The binder, a nanobody, covers a patch of strands, loop and short helix on a CheW-like domain-containing protein from Clostridium. This surface mixes hydrophobic side chains with charged ones and exposed backbone. All structures and effects described here come from computer prediction, and none has been confirmed by experiment.

Target sequence: MVEEQFVVFHLGKEEYAVQISQVKEIINYTEPTRMPASTDGMLGVINLRGKIVSIIDLGEKIGTGSQKELKDKKIIIIDNGNESYGVIVDEVTEVIKLNKEHIEKVDSQIIKGNKYITGIAKKENRLMIIIDLNLLTGEDVL

Starting nanobody: DVQLVESGGGLVQPGGSLRLSCAASESTFSSHNMAWYRQGPGEQRELVAVISSEGVTIYADSVKGRFTISRDNAKNMVYLLMSNLRPEDTAVYYCNRFPGSPWGQGTQVTVSS

The two are predicted to dock like this:
Amino acid sequence: MVEEQFVVFHLGKEEYAVQISQVKEIINYTEPTRMPASTDGMLGVINLRGKIVSIIDLGEKIGTGSQKELKDKKIIIIDNGNESYGVIVDEVTEVIKLNKEHIEKVDSQIIKGNKYITGIAKKENRLMIIIDLNLLTGEDVL
Amino acid sequence: DVQLVESGGGLVQPGGSLRLSCAASESTFSSHNMAWYRQGPGEQRELVAVISSEGVTIYADSVKGRFTISRDNAKNMVYLLMSNLRPEDTAVYYCNRFPGSPWGQGTQVTVSS
């Protein structure tokens, strides 16, 4: 059985997991330069080694509350082939191996139109929400 | 043009310890997340641990609490301290940027009684 590695992170009280192949980098929170933006959750941009990366508050985008101070949060950098994005998360905790037996796929329309959620993983008394961050588009950032 | 040299592997009994070292070029090392990977016989290469340039660490759940990744930014060195080794830790261990490519020769760790 093929196992894939997922990065586990937190938003509020819940655990999320993203395929490790989507993750370009994990950094400490860096205050974004504010930009005029029309989309919810867009905070601004950072300069990451000469590359401008748009920063999204994932908790705001998905509609979850966060109690953690921004300075203690993490940013996951993704590259979806067209653009690089950074998503703010409360914490990144570990990498876990999951296979198809751990994951029940879900229709994203059923989860209140949240198109980024693709499944639910259950392993060793943990429940993790599977998220596809490659589904972020320019429309989600602008 | 990426240069990485892994060392420190060997044969060790279960419960033992080893410290792996990785010397990296400045262009590979500077400002990047660095990682250790491993590949067991007939298995896919898997991530073991990551350390950011600022010292944030993340581990595979299978090694959490037993392995410690560290880095020396002044020397462009990355280390993996492995303790309480088990036979399932037997693998070729590779150092690289996260995410990494291309791969070096790695260093063999064998845990056998």
């Amino acid at each position: 059985m093929v196992e894939e590695q997922f990065v586990v992170f937190h938003l509020g009280k819940e655990e999320y997991a993203v395929q490790i192949s989507q993750v370009k980098e994990i950094i400490n929170y860096t205050e974004p330069t504010r930009m005029p933006a029309s989309t919810d959750g867009m905070l601004g941009v950072i300069n990451l080694r000469g590359k401008i990366v748009s920063i999204i508050d994932l908790g705001e985008k998905i509609g979850t509350g966060s109690q953690k101070e921004l300075k203690d949060k993490k940013i996951i950098i993704i590259d979806n082939g067209n653009e690089s994005y950074g998503v703010i998360v409360d914490e990144v905790t570990e990498v876990i191996k999951l296979n198809k037996e751990h994951i029940e796929k879900v229709d994203s329309q059923i989860i209140k139109g949240n198109k980024y959620i693709t499944g639910i993983a259950k392993k060793e008394n943990r429940l993790m929400i599977i998220i596809d961050l490659n589904l972020l588009t320019g429309e989600d950032v602008l | 043009d990426v240069q990485l040299v892994e060392s420190g592997g060997g044969l060790v009994q279960p419960g033992g310890s080893l410290r792996l070292s990785c010397a990296a070029s400045e262009s590979t090392f500077s400002s990047h997340n660095m990682a250790w990977y491993r590949q067991g016989p007939g298995e896919q290469r898997e991530l073991v641990a990551v350390i950011s340039s600022e010292g944030v660490t993340i581990y595979a759940d299978s090694v959490k609490g037993r392995f410690t990744i560290s880095r020396d930014n002044a020397k462009n060195m990355v280390y993996l301290l492995m303790s309480n080794l088990r036979p399932e830790d037997t693998a070729v261990y590779y150092c690289n940027r996260f995410p990494g490519s291309p791969w070096g020769q790695g260093t063999q760790v064998t845990v056998s009684s």

Residues are numbered sequentially along each chain, not by an antibody scheme. Every change is made in the binder, starting from the current lead, the best design up to that point.

Problem: In CDR2, Ile58 rests on the target's Ile26, Val92 and Glu94, and Tyr59 pairs backbone to backbone with the target's Val95. What follows from changing Ile58 to Leu and Tyr59 to Lys?

Solution: Computed binding goes up, and this design becomes the current lead. Leu58 lies against the target's Val7 and the stretch from Val92 to Val95, while Lys59 keeps the backbone bond. Elsewhere, binder Asn33 gains contact with the target's Glu25, and binder Glu54 loses its hydrogen bond to Asn28. Leucine may fit this largely hydrophobic strand surface better, but the paired changes cannot be credited separately.

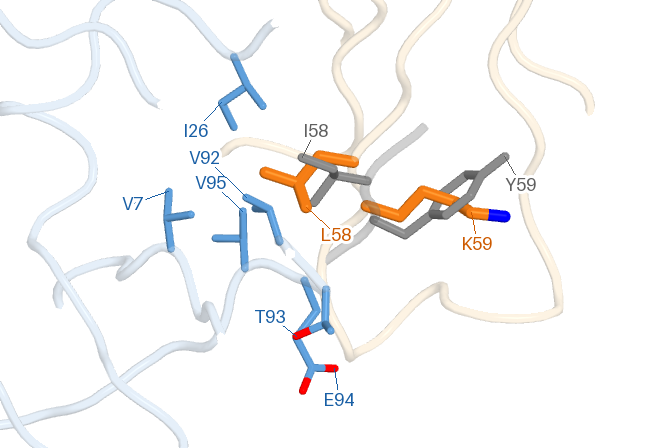
Ile58 to Leu and Tyr59 to Lys near the target's Val7, Ile26 and Val92 to Val95, with old side chains gray, new ones orange and target residues blue. Throughout, dashed lines are the polar contacts of just the one model drawn; only those that persist from model to model count as bonds in the text.

Problem: Leu58 sits on that strand surface, and Phe98 in CDR3 leans on the target's Ile20. What happens with Leu58 to Asp and Phe98 to Arg?

Solution: The design is far less likely to bind, by the model. The nanobody docks differently, with Asp58 at the target's Thr33 and Val45, and Arg98 hydrogen-bonded to the backbone of its Glu139. Putting charges in place of hydrophobic contacts probably makes the original site costly to bury.

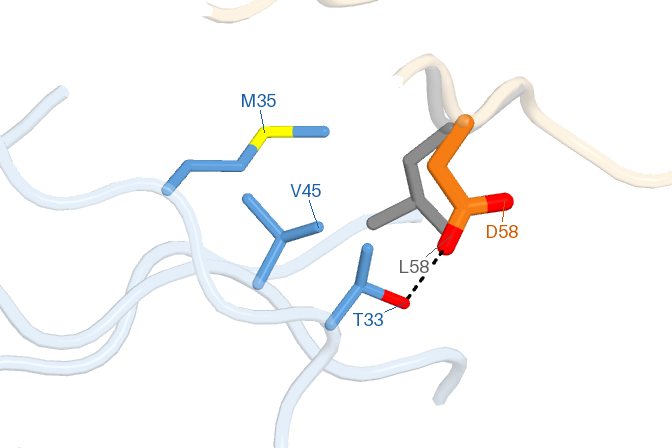
Leu58 to Asp, with the old binder laid onto the new pose, near the target's Thr33, Met35 and Val45.

Problem: Leu58 touches the target's Val7 and Val92 to Val95, and Pro99 in CDR3 touches its Lys24. How does the pair Leu58 to Tyr and Pro99 to Ser fare?

Solution: It is expected to be a much weaker binder, and the model cannot place it reliably. This design alone does not show which change is responsible.

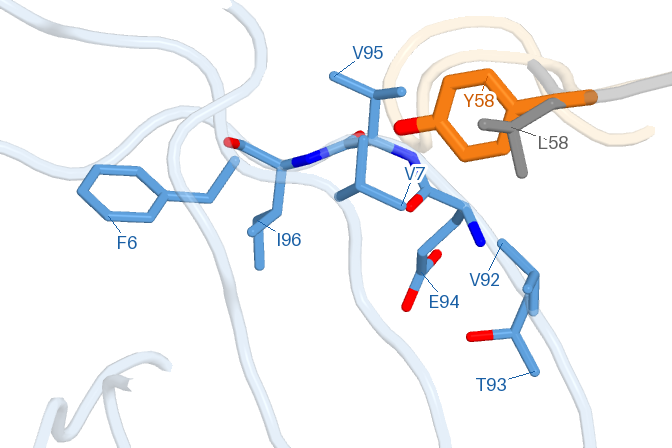
Leu58 to Tyr, laid onto the earlier pose, beside the target's Val7 and Val92 to Ile96.

Problem: What does Leu58 to Tyr do by itself, at the same spot on the target's Val7 and Val92 to Val95?

Solution: Computed binding again falls steeply, with no dependable docking. Tyrosine is therefore enough to account for the previous loss. Its long, rigid ring probably does not fit where leucine lies close to the strand.

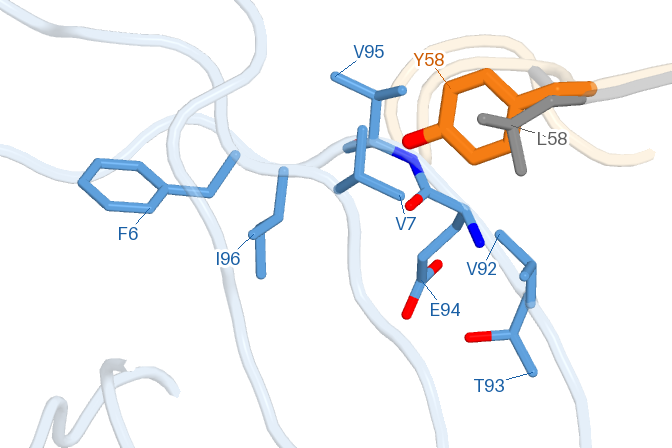
Leu58 to Tyr alone, laid onto the earlier pose, with the target's Phe6, Val7 and Val92 to Ile96.

Problem: Ser52 in CDR2 only grazes the target's Ile26. What is the effect of Ser52 to Asp?

Solution: The change is predicted to diminish binding greatly, and no convincing complex emerges. A carboxylate beside a hydrophobic side chain may lose its surrounding water without gaining a partner. Even a light contact can restrict what a position accepts.

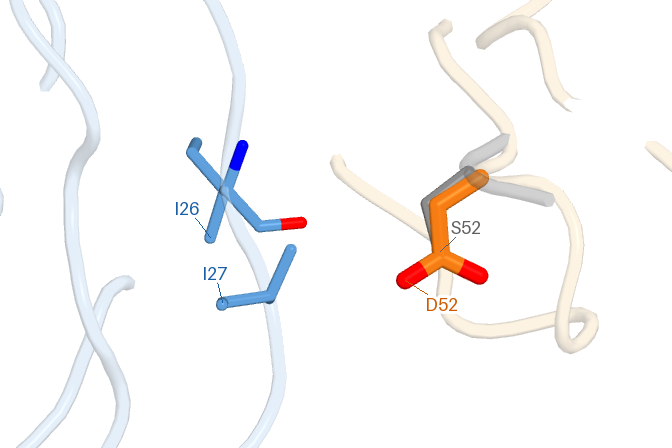
Ser52 to Asp, laid onto the earlier pose, near the target's Ile26 and Ile27.

Problem: Val56 in CDR2 lies against the target's Lys74. What comes of Val56 to His?

Solution: By the model, the nanobody is much less likely to bind, and its position on the target is uncertain. A flat, polar ring may be a poor substitute for a branched aliphatic side chain here.

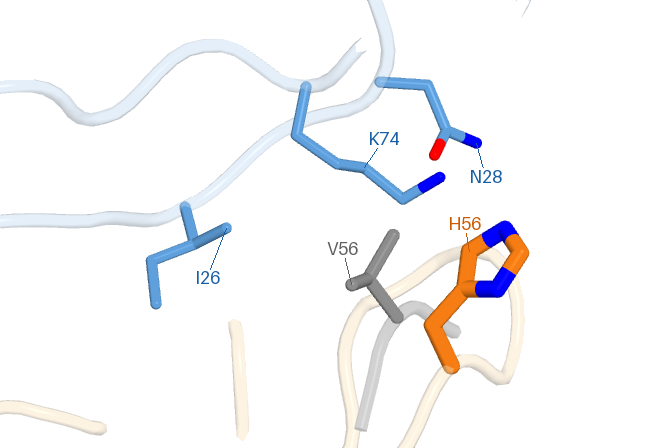
Val56 to His, with the target's Ile26, Asn28 and Lys74.

Problem: Binder Asn33 in CDR1 contacts the target's Glu25. How does the model respond to Asn33 to His?

Solution: The change is expected to reduce affinity sharply. With no trustworthy arrangement of the chains, there are no new contacts to explain why. Asparagine's compact amide may suit this spot in a way the ring does not.

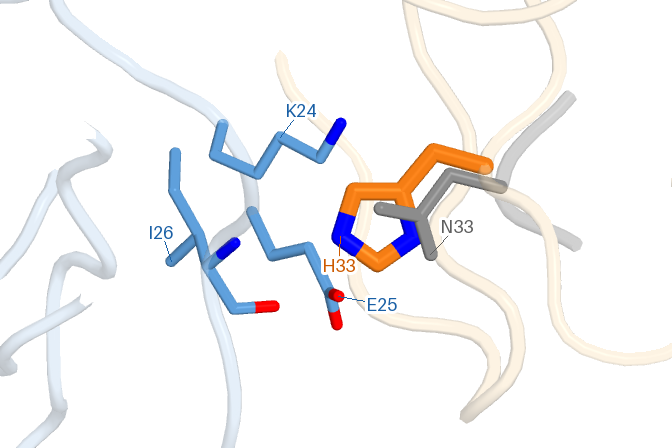
Asn33 to His, with the target's Lys24, Glu25 and Ile26.

Problem: Pro99 rests on the target's Lys24. What does Pro99 to Ser do on its own?

Solution: Computed binding stays about level, so the current lead keeps its proline. Ser99 only brushes Lys24. Meanwhile binder His32 meets the target's Arg49, and binder Asn33 and Glu54 hydrogen-bond to the Ile26 backbone and Asn28, respectively. Either proline contributes little or these gains offset its loss.

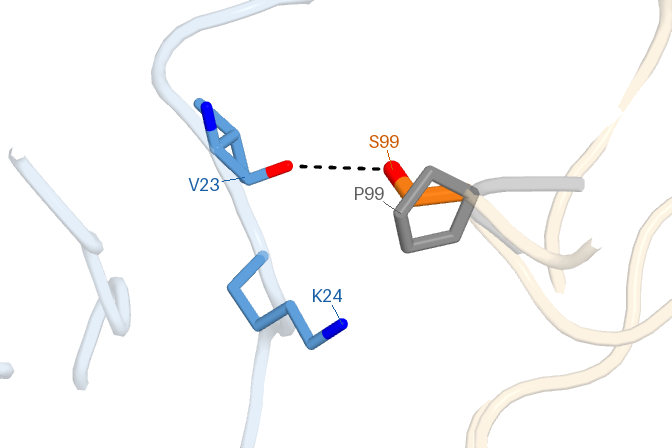
Pro99 to Ser, with the target's Val23 and Lys24.

Problem: Ser31 in CDR1 is just within reach of the target's Arg49, and Phe98 sits on its Ile20. What about Ser31 to Leu with Phe98 to Leu?

Solution: A far weaker binder is expected. Leu31 settles against Arg49, but Leu98 leaves Ile20 and only skims the target's Lys24. Losing the aromatic contact is a plausible cause, though a cost from Leu31 cannot be excluded.

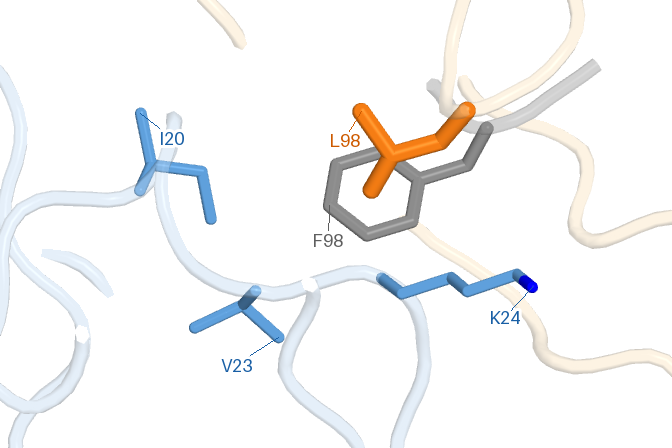
Phe98 to Leu, with the target's Ile20, Val23 and Lys24.

Problem: With binder Asn33 on the target's Glu25 and Phe98 on its Ile20, what results from Asn33 to Lys and Phe98 to Val?

Solution: Computed binding drops a long way, and the model settles on no clear complex. Lysine could in principle pair with Glu25, but it would also approach the target's Lys24, and valine may be too short to reach Ile20. Either change could be responsible.

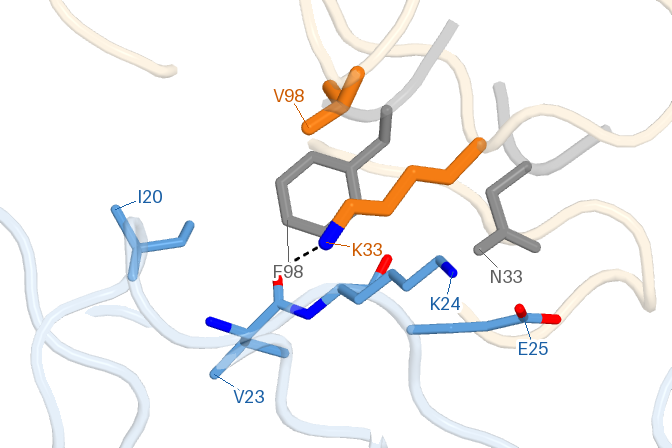
Asn33 to Lys and Phe98 to Val, with the target's Ile20 and Val23 to Glu25.

Problem: Pro99 still lies against the target's Lys24. What is the result of Pro99 to His?

Solution: This change is predicted to boost binding and is carried into the current lead. His99 rests on the target's Ile20 and hydrogen-bonds to the backbone of Ile20 and Val23. Histidine seems to offer both the reach and the polar atoms to engage this backbone, whereas serine is short and proline has no hydrogen to donate.

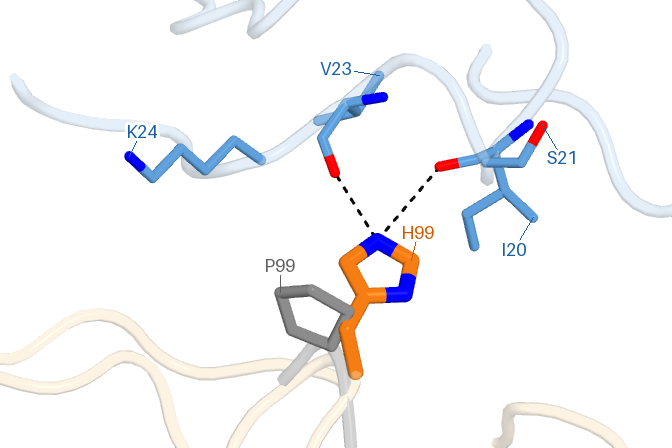
Pro99 to His, with the target's Ile20, Ser21, Val23 and Lys24.

Problem: His99 now engages the target's Ile20 and Val23. What happens on changing His99 to Phe?

Solution: The design is much less likely to bind, by the model. Phe99 contacts the target's Ile20 and Ser21, but the hydrogen bonds are gone. Since small residues are tolerated here, the ring may do harm by covering backbone groups that it cannot satisfy.

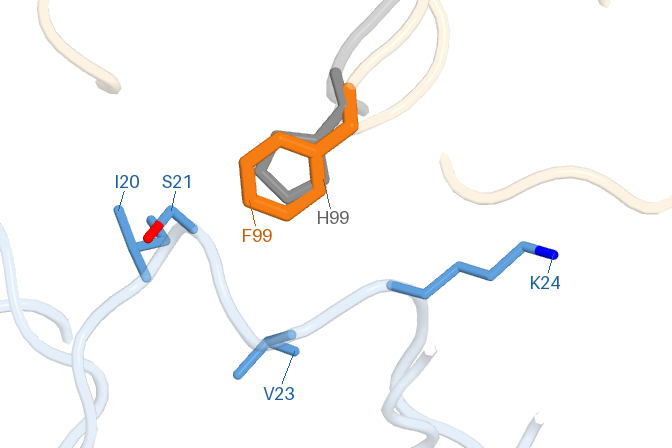
His99 to Phe, with the target's Ile20, Ser21, Val23 and Lys24.

Problem: In the current lead, Val56 only lightly touches the target's Ile26, Ile27, Asn28 and Lys74, while Lys59 bonds to Val95 through the backbone. What do Val56 to Ile and Lys59 to Tyr bring?

Solution: Together they are expected to enhance affinity, and both are kept. Ile56 presses on Ile27 and Asn28, the restored Tyr59 holds the backbone bond, and binder Lys64 gains a hydrogen bond to the target's Thr93 backbone. Isoleucine's extra carbon may fill a gap while staying aliphatic, though tyrosine may share the credit.

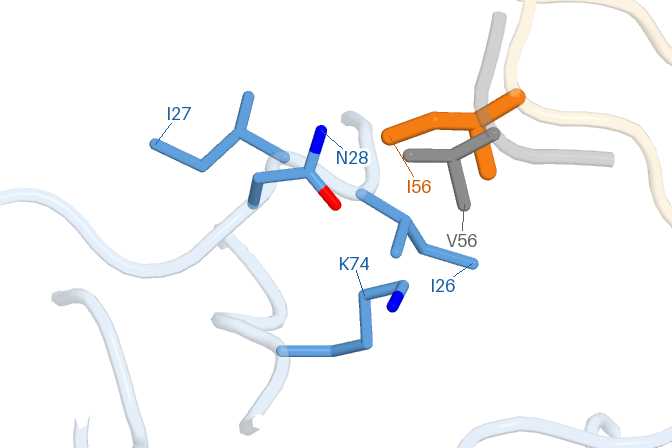
Val56 to Ile, with the target's Ile26, Ile27, Asn28 and Lys74.

Problem: Glu54 in CDR2 makes only glancing contact with the target's Asn28. How does Glu54 to Ser turn out?

Solution: The design is expected to be a stronger binder and takes over as the current lead. Ser54 has no lasting contact with the target. However, binder Ile56 now reaches the target's Ile26, and binder Asp61 rests against Glu94 without their like charges being so close. The benefit looks indirect, perhaps from the loop settling once a long, charged side chain is removed.

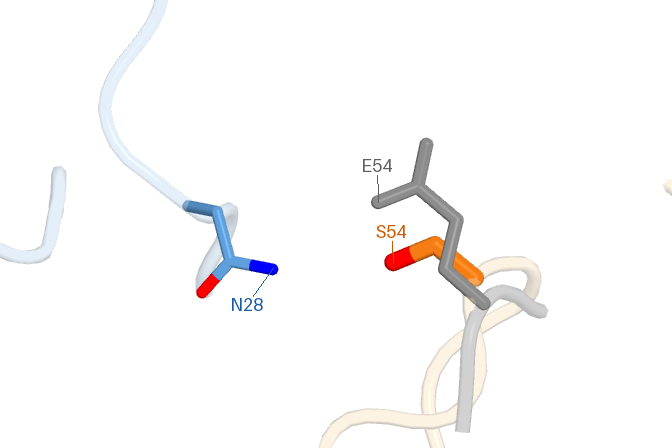
Glu54 to Ser, with the target's Asn28.

Problem: Binder Asn33 now just brushes the target's Lys24 and Glu25, and Tyr59 pairs with the Val95 backbone. What follows from Asn33 to Gly and Tyr59 to Trp?

Solution: Computed binding goes down heavily. Gly33 makes no steady contact, and Trp59 retains the backbone bond. Binder Leu47 gains contact with the target's Val95, but Glu46 no longer rests on Lys97, Lys64 loses its bond to Thr93, and the charge of Asp61 is again close to Glu94. Glycine may loosen CDR1, or tryptophan may shift the neighboring framework.

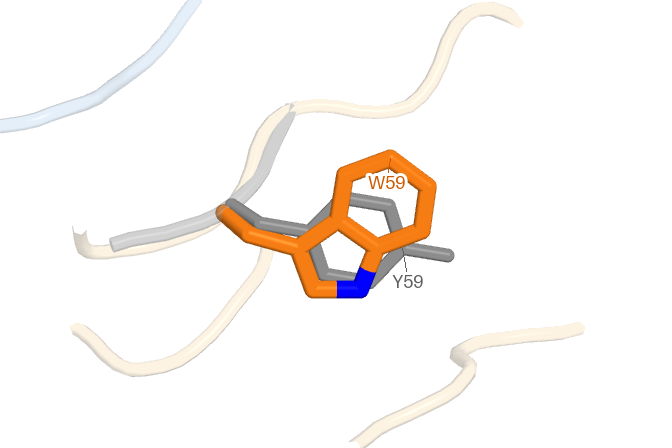
Tyr59 to Trp, with no target residue close enough to be drawn.

Problem: From the same light contact with the target's Lys24 and Glu25, what does binder Asn33 to Phe do?

Solution: It is predicted to diminish binding, so asparagine stays. Phe33 lies on the target's Glu25 and Ile26, but binder Glu46 and Asp61 lose their close fit with Lys97 and Glu94, and Lys64 loses its salt bridge to Glu94. The ring may nudge the nanobody, gaining local contact at the expense of the framework.

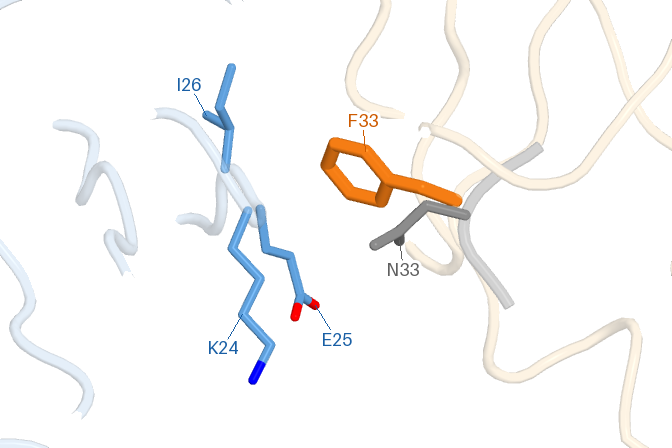
Asn33 to Phe, with the target's Lys24, Glu25 and Ile26.

The best design overall carries Glu54 to Ser, Val56 to Ile, Ile58 to Leu and Pro99 to His, with position 59 back at tyrosine. It is expected to be a far stronger binder than the start, and its interface is predicted with confidence.

Final nanobody: DVQLVESGGGLVQPGGSLRLSCAASESTFSSHNMAWYRQGPGEQRELVAVISSSGITLYADSVKGRFTISRDNAKNMVYLLMSNLRPEDTAVYYCNRFHGSPWGQGTQVTVSS

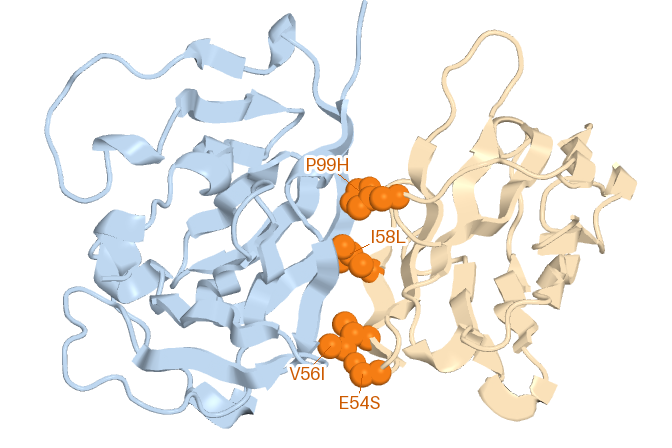
The whole final complex, with the target pale blue, the binder pale orange and side chains that differ from the start as orange spheres.

On this target, the predictions favor branched aliphatic side chains in CDR2: Leu58 on the target's Val7 and Val92 to Val95, and Ile56 on Ile26 to Asn28 and Lys74. In CDR3 they favor Phe98 against the target's Ile20 and Lys24, and His99 bonded to the backbone of Ile20 and Val23. Binder Tyr59 and Asp61 pair with the Val95 backbone, and Leu47 bonds through backbone to Gln5 and rests on Ile20. Binder Glu46 and Lys64 form salt bridges with the target's Lys97 and Glu94.

The predictions also favor Asn33 and small, neutral serines at binder positions 52 and 54. They argue against Asp at 52, His at 56, Tyr at 58, Phe at 99, and His or Phe at 33. Replacing Phe98 also looks risky, although it is only tested alongside other changes.